Engineer: The target is the PqqD family peptide modification chaperone from Paenibacillus macerans: MSNICKKIKSPCHKVQDDLYLVLSPVGNMVALNESLYFIWDNCNGRKSSHDMAVKLYDLCTNKHEININQMESDIDDAIVSLLEDQLIVRV

The starting minibinder is: SKREILALVLKLLVALENKDYEAVIEVVEEFIKLLEEQGLVDEELEKSYARLKAIEEADPDLSNEENKEEIEKAANDFLIGIAELENKQ

Here is the predicted structure of the unmutated complex.
């Protein structure tokens, strides 16, 4: 199953550390943490979960403590959540 | 109504993105009036509004950079309060 997704343009504002509020197309205020915001913002219709996992992995300072396959799985779970909140669509 | 609340949320988000601090205070004031009409204002929303009004009184031109940061903090707290109100089920 391909998890190539594209974010829906939505008003978004960081209201505190580790908290973004996004106004979904259906009018719901959705709270995203920094990780979910990163994933949502990187859904450009061309990046796979693996591509995003590699990008996140490169940003981490504790790489030896991180399993990239687990990051990819966590990103897949995040994509499910973002689809349910109607913040992204599958391409 | 839900549509009126949504319209004000959009206005506030746009004002914050544009760094239009006069508009931020104006939108929060409209929001408070709407919520007062519906009996929905709570203590936290009133506190955020009071913070904004205190800043406006101290710096009517909204020219001080530290005050602009405090406006953003108070508006962020207001938005959190609105999100909690909308999600209380």
């Amino acid at each position: 199953m391909s998890n190539i997704c594209k974010k829906i343009k939505s008003p978004c504002h960081k209201v505190q550390d580790d908290l973004y509020l996004v106004l979904s197309p259906v009018g719901n205020m959705v709270a995203l943490n920094e990780s979910l915001y990163f994933i949502w913002d990187n859904c450009n219709g061309r990046k796979s979960s693996h591509d995003m996992a590699v990008k996140l992995y490169d940003l981490c300072t504790n790489k030896h403590e991180i399993n990239i396959n687990q990051m990819e799985s966590d990103i897949d779970d995040a994509i499910v959540s973002l689809l349910e909140d109607q913040l992204i669509v599958r391409v | 109504s839900k549509r009126e609340i949504l319209a004000l949320v959009l206005k506030l988000l746009v004002a914050l993105e544009n760094k239009d601090y006069e508009a931020v205070i104006e939108v929060v004031e409209e929001f408070i009036k709407l919520l007062e009409e519906q009996g929905l204002v709570d203590e936290e929303l009133e506190k955020s509004y009071a913070r904004l009004k205190a800043i406006e009184e101290a710096d009517p031109d909204l020219s001080n950079e530290e005050n602009k940061e405090e406006i953003e903090k108070a508006a962020n707290d207001f938005l959190i309060g609105i999100a909690e109100l909308e999600n209380k089920q």

Analyst: All structures and effects here are computed, with none measured by experiment.

Engineer: The first candidate has L10T, L13Q and L79I. Binder L10 touches target P11 and L23, L13 meets H13, and L79 meets V15. What do these mutations do to affinity?

Analyst: They lower predicted affinity sharply, leaving no reliable pose. Lost nonpolar contact may contribute, but the three effects can't be separated.

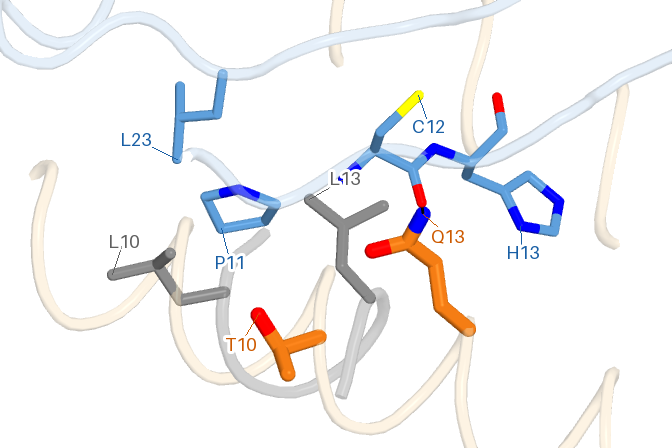
L13Q and L10T near target P11, H13 and L23, with old side chains gray, new ones orange and target residues blue. In every panel, a dashed line is a polar contact in that particular model; the text goes by what most predictions agree on, which may be fewer bonds.

Engineer: Binder N76 hydrogen-bonds to target H13 and the V15 backbone. L79 touches V15, and A83 touches L21 and M29. Are N76Q, L79Q and A83V likely to strengthen binding?

Analyst: No, they probably weaken it greatly, and the model can't place the binder confidently. Glutamine's extra length may spoil N76's hydrogen bonds.

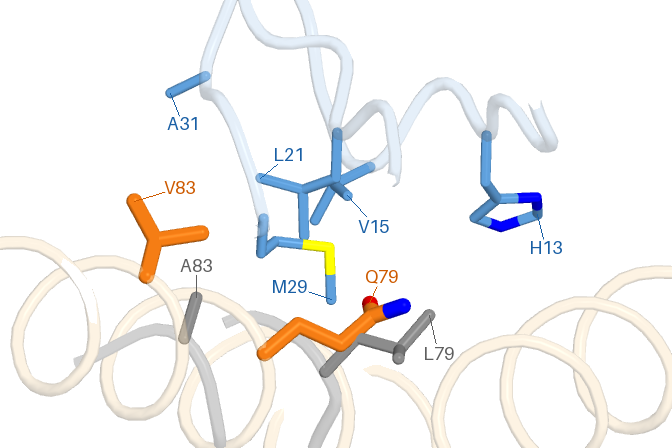
A83V and L79Q near target V15, L21 and M29.

Engineer: I'm worried that N76W, L79M and A83Y, at those same sites, might wreck binding. Should I be?

Analyst: Yes, binding is predicted to worsen severely, with no dependable pose. Any of the three could be responsible.

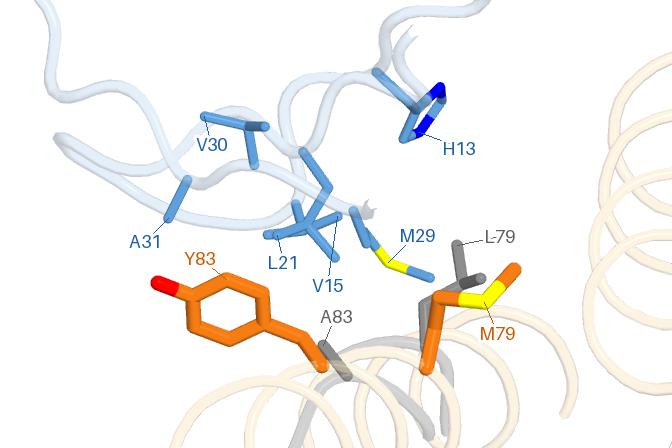
A83Y and L79M near target V15, L21 and M29.

Engineer: Take N76W alone, replacing the asparagine bonded to target H13 and V15. Is the effect positive, negative or null?

Analyst: Strongly negative in the prediction, again without a credible pose. Tryptophan probably can't reproduce the small amide's bonds. This mutation could account for the previous loss by itself.

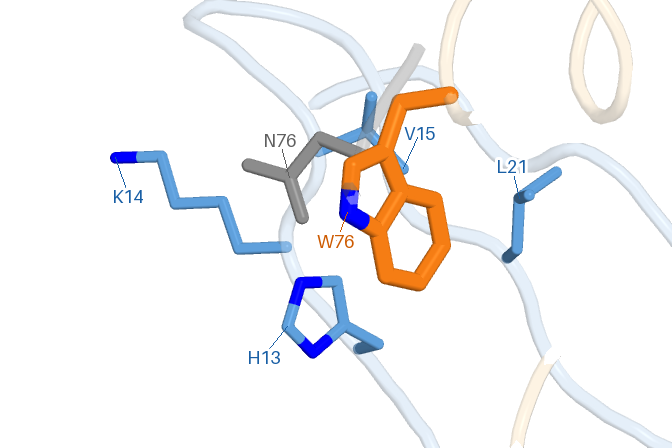
N76W beside target H13 and V15.

Engineer: Binder L13 and L16 flank target H13, while I80 touches V15, Q16 and L19. What do L13W, L16Y and I80N do?

Analyst: They cut predicted affinity heavily, and placement becomes uncertain. The rings may crowd H13, or asparagine may cover V15 poorly.

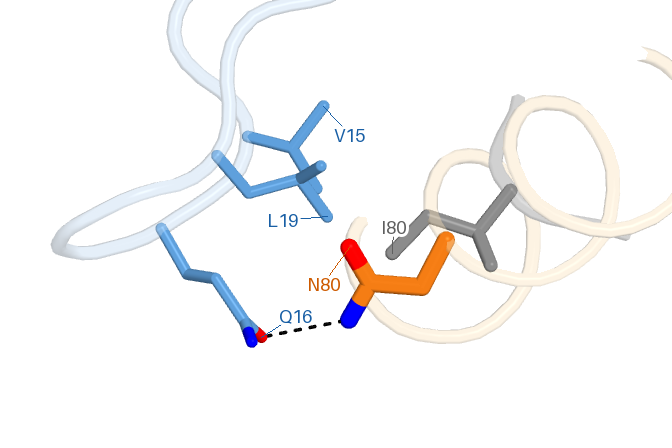
I80N beside target V15, Q16 and L19.

Engineer: Are L13Y, N76F and N87W likely to help? Binder L13 and N76 contact target H13, and N87 only grazes M29.

Analyst: No, binding probably weakens greatly, with no trustworthy pose. Phenylalanine can't make N76's hydrogen bonds, though the other rings may also matter.

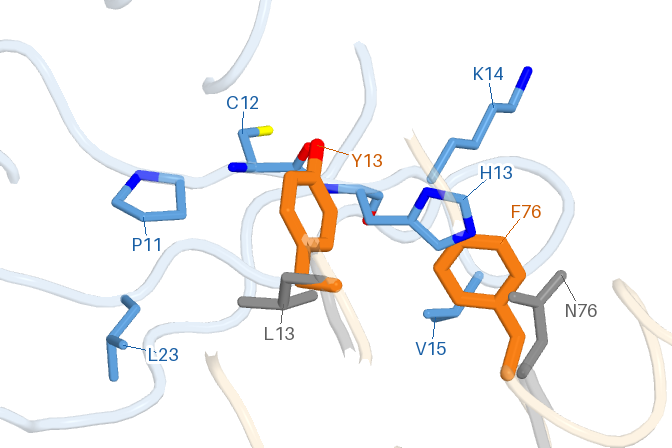
L13Y and N76F overlaid on the parent's pose, near target P11, H13 and V15.

Engineer: N76V puts a compact side chain where asparagine meets target H13 and V15. Should I worry?

Analyst: Yes, binding is predicted to be much worse, with no convincing pose. Since small valine fares as badly as tryptophan, the missing amide probably matters more than bulk.

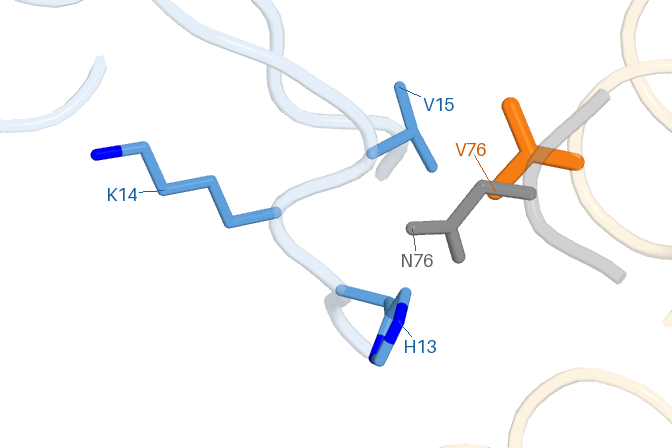
N76V beside target H13 and V15.

Engineer: Binder L6 touches target L23, while L16 and N76 contact H13. Are L6Y, L16N and N76E positive, negative or null together?

Analyst: Very negative, by the prediction, and the pose is unresolved. Glutamate can accept hydrogen bonds but can't donate them like asparagine, which is one possible cause.

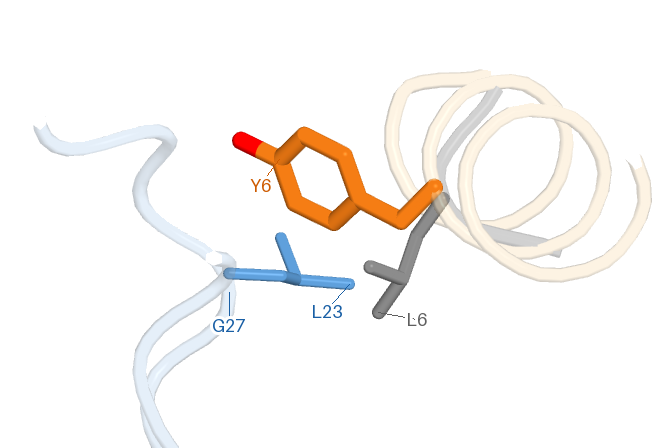
L6Y overlaid on the parent's pose, near target L23 and G27.

Engineer: What does A83Y alone do? The binder's alanine sits against target L21 and M29.

Analyst: It raises predicted affinity greatly, and this candidate becomes the parent. Tyrosine keeps both contacts and reaches target A31, probably covering a nonpolar patch that alanine left exposed. Its earlier companions evidently masked the benefit.

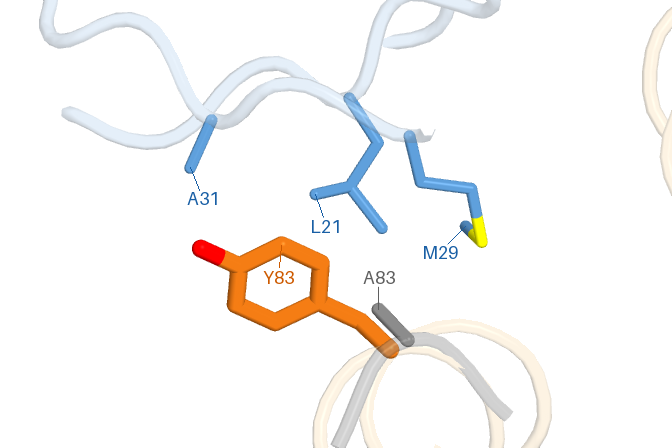
A83Y against target L21, M29 and A31.

Engineer: In this parent, L6 touches target G27, L10 touches P11 and L23, and L79 touches V15. Are L6G, L10S and L79W likely to strengthen binding?

Analyst: No, they probably weaken it drastically, leaving no clear pose. Tryptophan may crowd V15, or trimming two leucines together may loosen the binder's first helix.

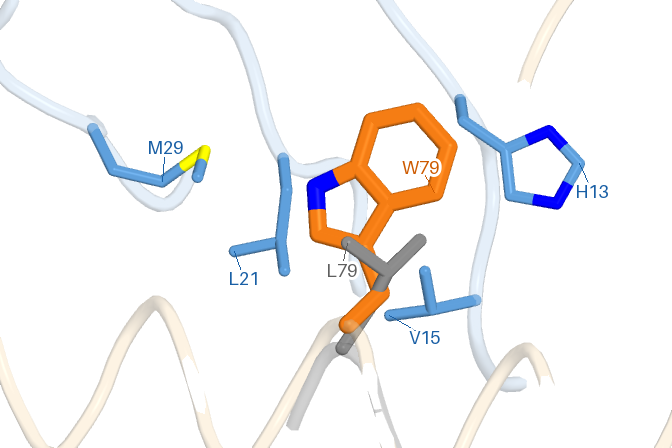
L79W near target H13, V15 and L21.

Engineer: Binder L13 now touches target P11, L16 meets H13, and Y83 covers L21, M29 and A31. Should L13Q, L16H and Y83M worry me?

Analyst: Yes, predicted binding falls steeply, and no pose is reliable. Losing the ring and making two leucines polar could each cost nonpolar contact.

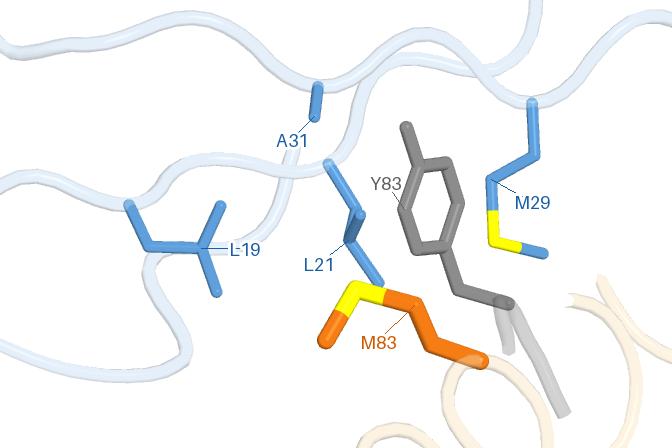
Y83M near target L21, M29 and A31.

Engineer: Next are L10G, V14D and G81A. Binder L10 touches target P11 and L23, and the other two make no steady contact. Positive, negative or null?

Analyst: Positive, a clear predicted gain, so this is the new parent. G10 only brushes its old partners, but D14 meets target P11, binder L13 gains H13 and L21, and binder E17 hydrogen-bonds to H13. Removing leucine may let the helix settle differently. A81 still makes no steady contact but may stabilize its own helix. No single mutation can take the credit.

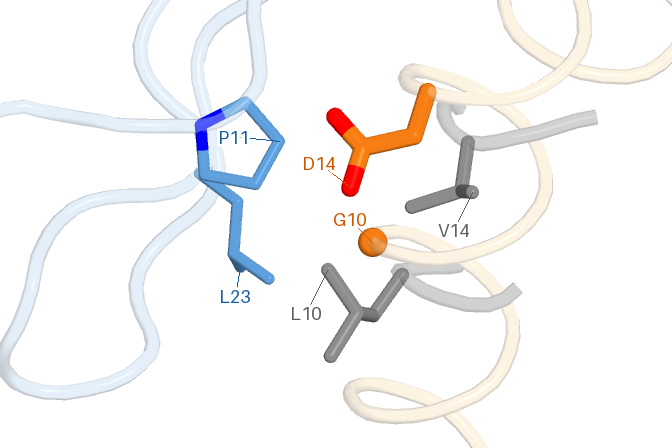
L10G and V14D near target P11 and L23.

Engineer: What do I32V, K33A and E65P do? None of those binder residues contacts the target consistently.

Analyst: Nothing meaningful; predicted affinity holds steady, and the parent stays. The replacements also lack steady contacts, which probably explains it.

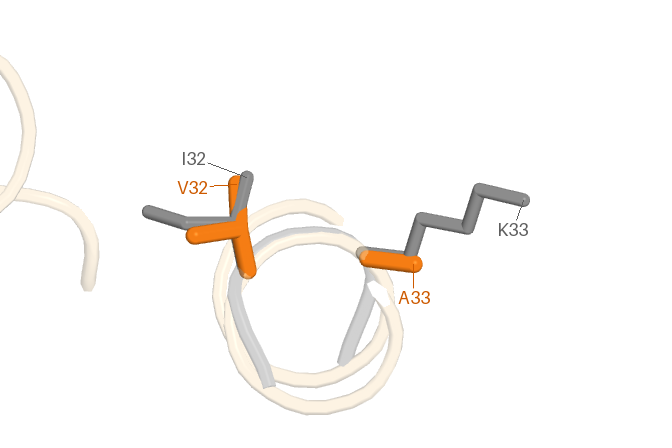
I32V and K33A, with no target residue close enough to draw.

Engineer: Is L6D likely to strengthen binding? That leucine currently lies against target L23 and G27.

Analyst: No, it's probably neutral, so it isn't kept. Aspartate retains only G27, but binder V9 picks up L23 and binder K2 hydrogen-bonds to the G27 backbone, perhaps compensating.

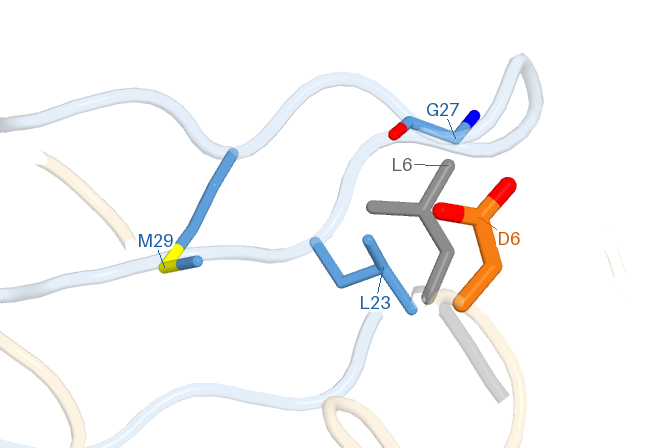
L6D near target L23 and G27.

Engineer: L6F puts a ring in place of that leucine beside target L23 and G27. Might it wreck binding?

Analyst: No, it seems to leave predicted binding alone, and the parent stays. Phenylalanine keeps both contacts, and binder V9 again gains L23. This site appears tolerant.

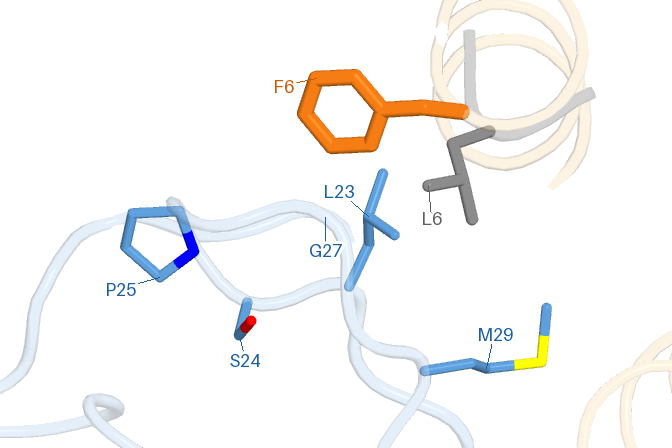
L6F near target L23 and G27.

Engineer: Y83F removes the hydroxyl from the ring covering target L21, M29 and A31. Positive, negative or null?

Analyst: Null in the prediction, so tyrosine stays. Phenylalanine makes the same contacts, suggesting that the ring provides the benefit and the hydroxyl adds little.

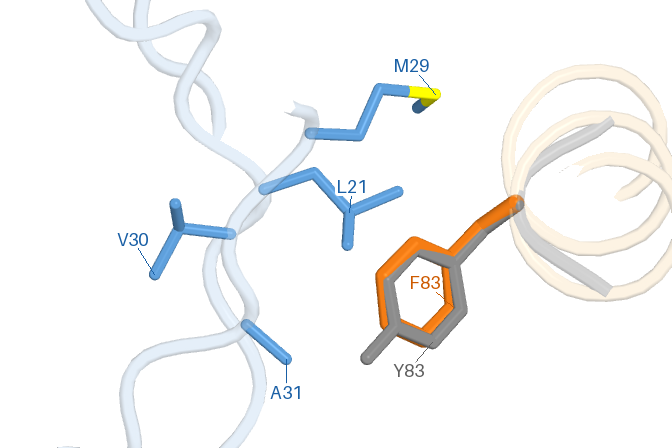
Y83F against target L21, M29 and A31.

Engineer: Binder L13 touches target P11, H13 and L21, N76 bonds to H13 and touches V15, and I80 meets V15 and Q16. What do L13A, N76F and I80Y do?

Analyst: They lower predicted affinity greatly. The binder shifts: A13 meets target L23, F76 spreads over the surface from P11 to L23, and Y80 adds L19. However, the hydrogen bonds from binder N76 and E17 to H13 vanish, as do the D14 contact with P11 and the L16 contact with H13. Broader packing apparently can't replace that arrangement.

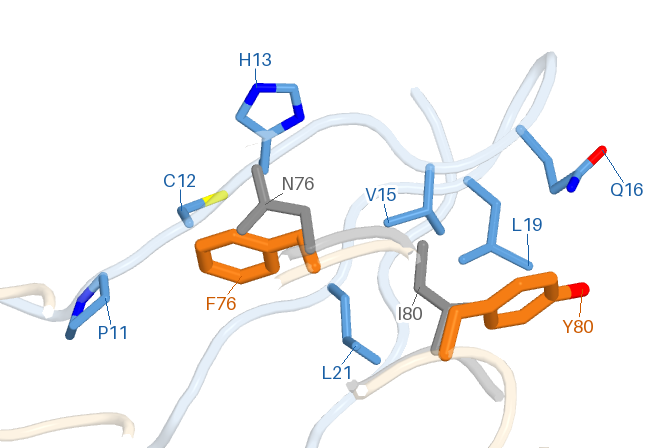
N76F and I80Y near target H13, V15 and Q16, with the parent overlaid on the candidate's pose.

Engineer: Is I80H likely to strengthen binding? The isoleucine rests on target V15 and Q16.

Analyst: No, it probably weakens it. Histidine keeps Q16 but loses V15, suggesting that a polar ring suits the valine less well than an aliphatic side chain does.

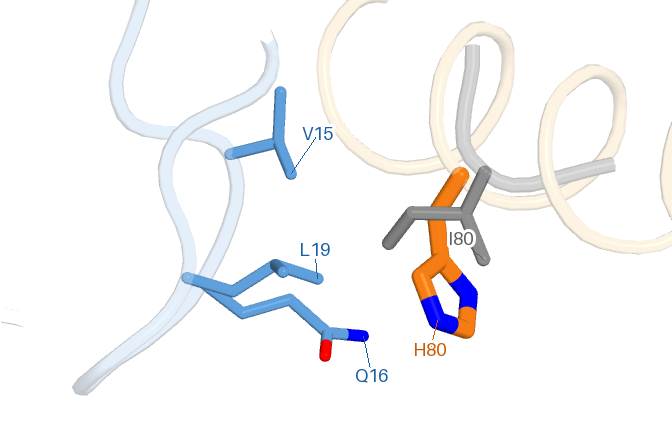
I80H near target V15 and Q16.

Engineer: Binder L6 touches target L23 and G27, while E17 and E72 both hydrogen-bond to H13. Should I worry about L6T, E17H and E72H?

Analyst: Yes, binding is predicted to worsen. T6 keeps its contacts and, like binder K2, bonds to the G27 backbone. H72 still bonds to target H13, but H17 only skims it and C12. Binder L13 also loses L21, and D14 loses P11. Given position 6's tolerance, I suspect the glutamate replacements, though neither is isolated.

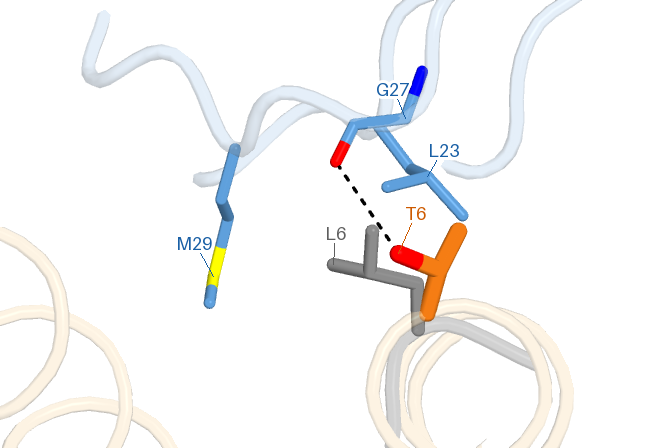
L6T near target L23 and G27.

Engineer: Which design is best overall?

Analyst: The one carrying A83Y, L10G, V14D and G81A, with a confident modelled interface and far better predicted binding than the start: SKREILALVGKLLDALENKDYEAVIEVVEEFIKLLEEQGLVDEELEKSYARLKAIEEADPDLSNEENKEEIEKAANDFLIAIYELENKQ

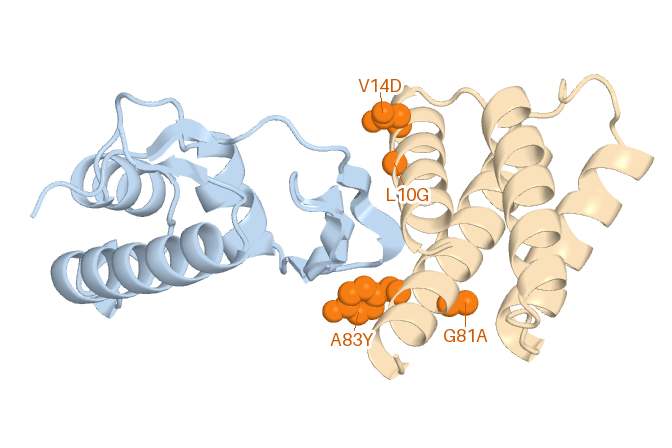
The final complex, with the target pale blue, the binder pale orange and the mutated side chains as orange spheres.

Engineer: What does this target want from a binder?

Analyst: The predictions favor two helices lying against its strands, with polar partners for H13 and nonpolar cover nearby. Keep binder N76, since every candidate replacing it fares far worse. E17 and E72 also bond to target H13, though their individual value is untested.

Position 83 favors an aromatic ring, tyrosine or phenylalanine, over target L21, M29 and A31. Position 80 prefers isoleucine to histidine against V15. Binder L13 and L16 around target H13, and L79 on V15, look worth keeping, although they only change in combinations. G10, D14 and A81 are favored as a set, while position 6 accepts leucine, phenylalanine or aspartate.

Avoid trading the hydrogen bonds to H13 for bulk, or putting a polar ring at position 80. Added contacts alone don't ensure better predicted binding.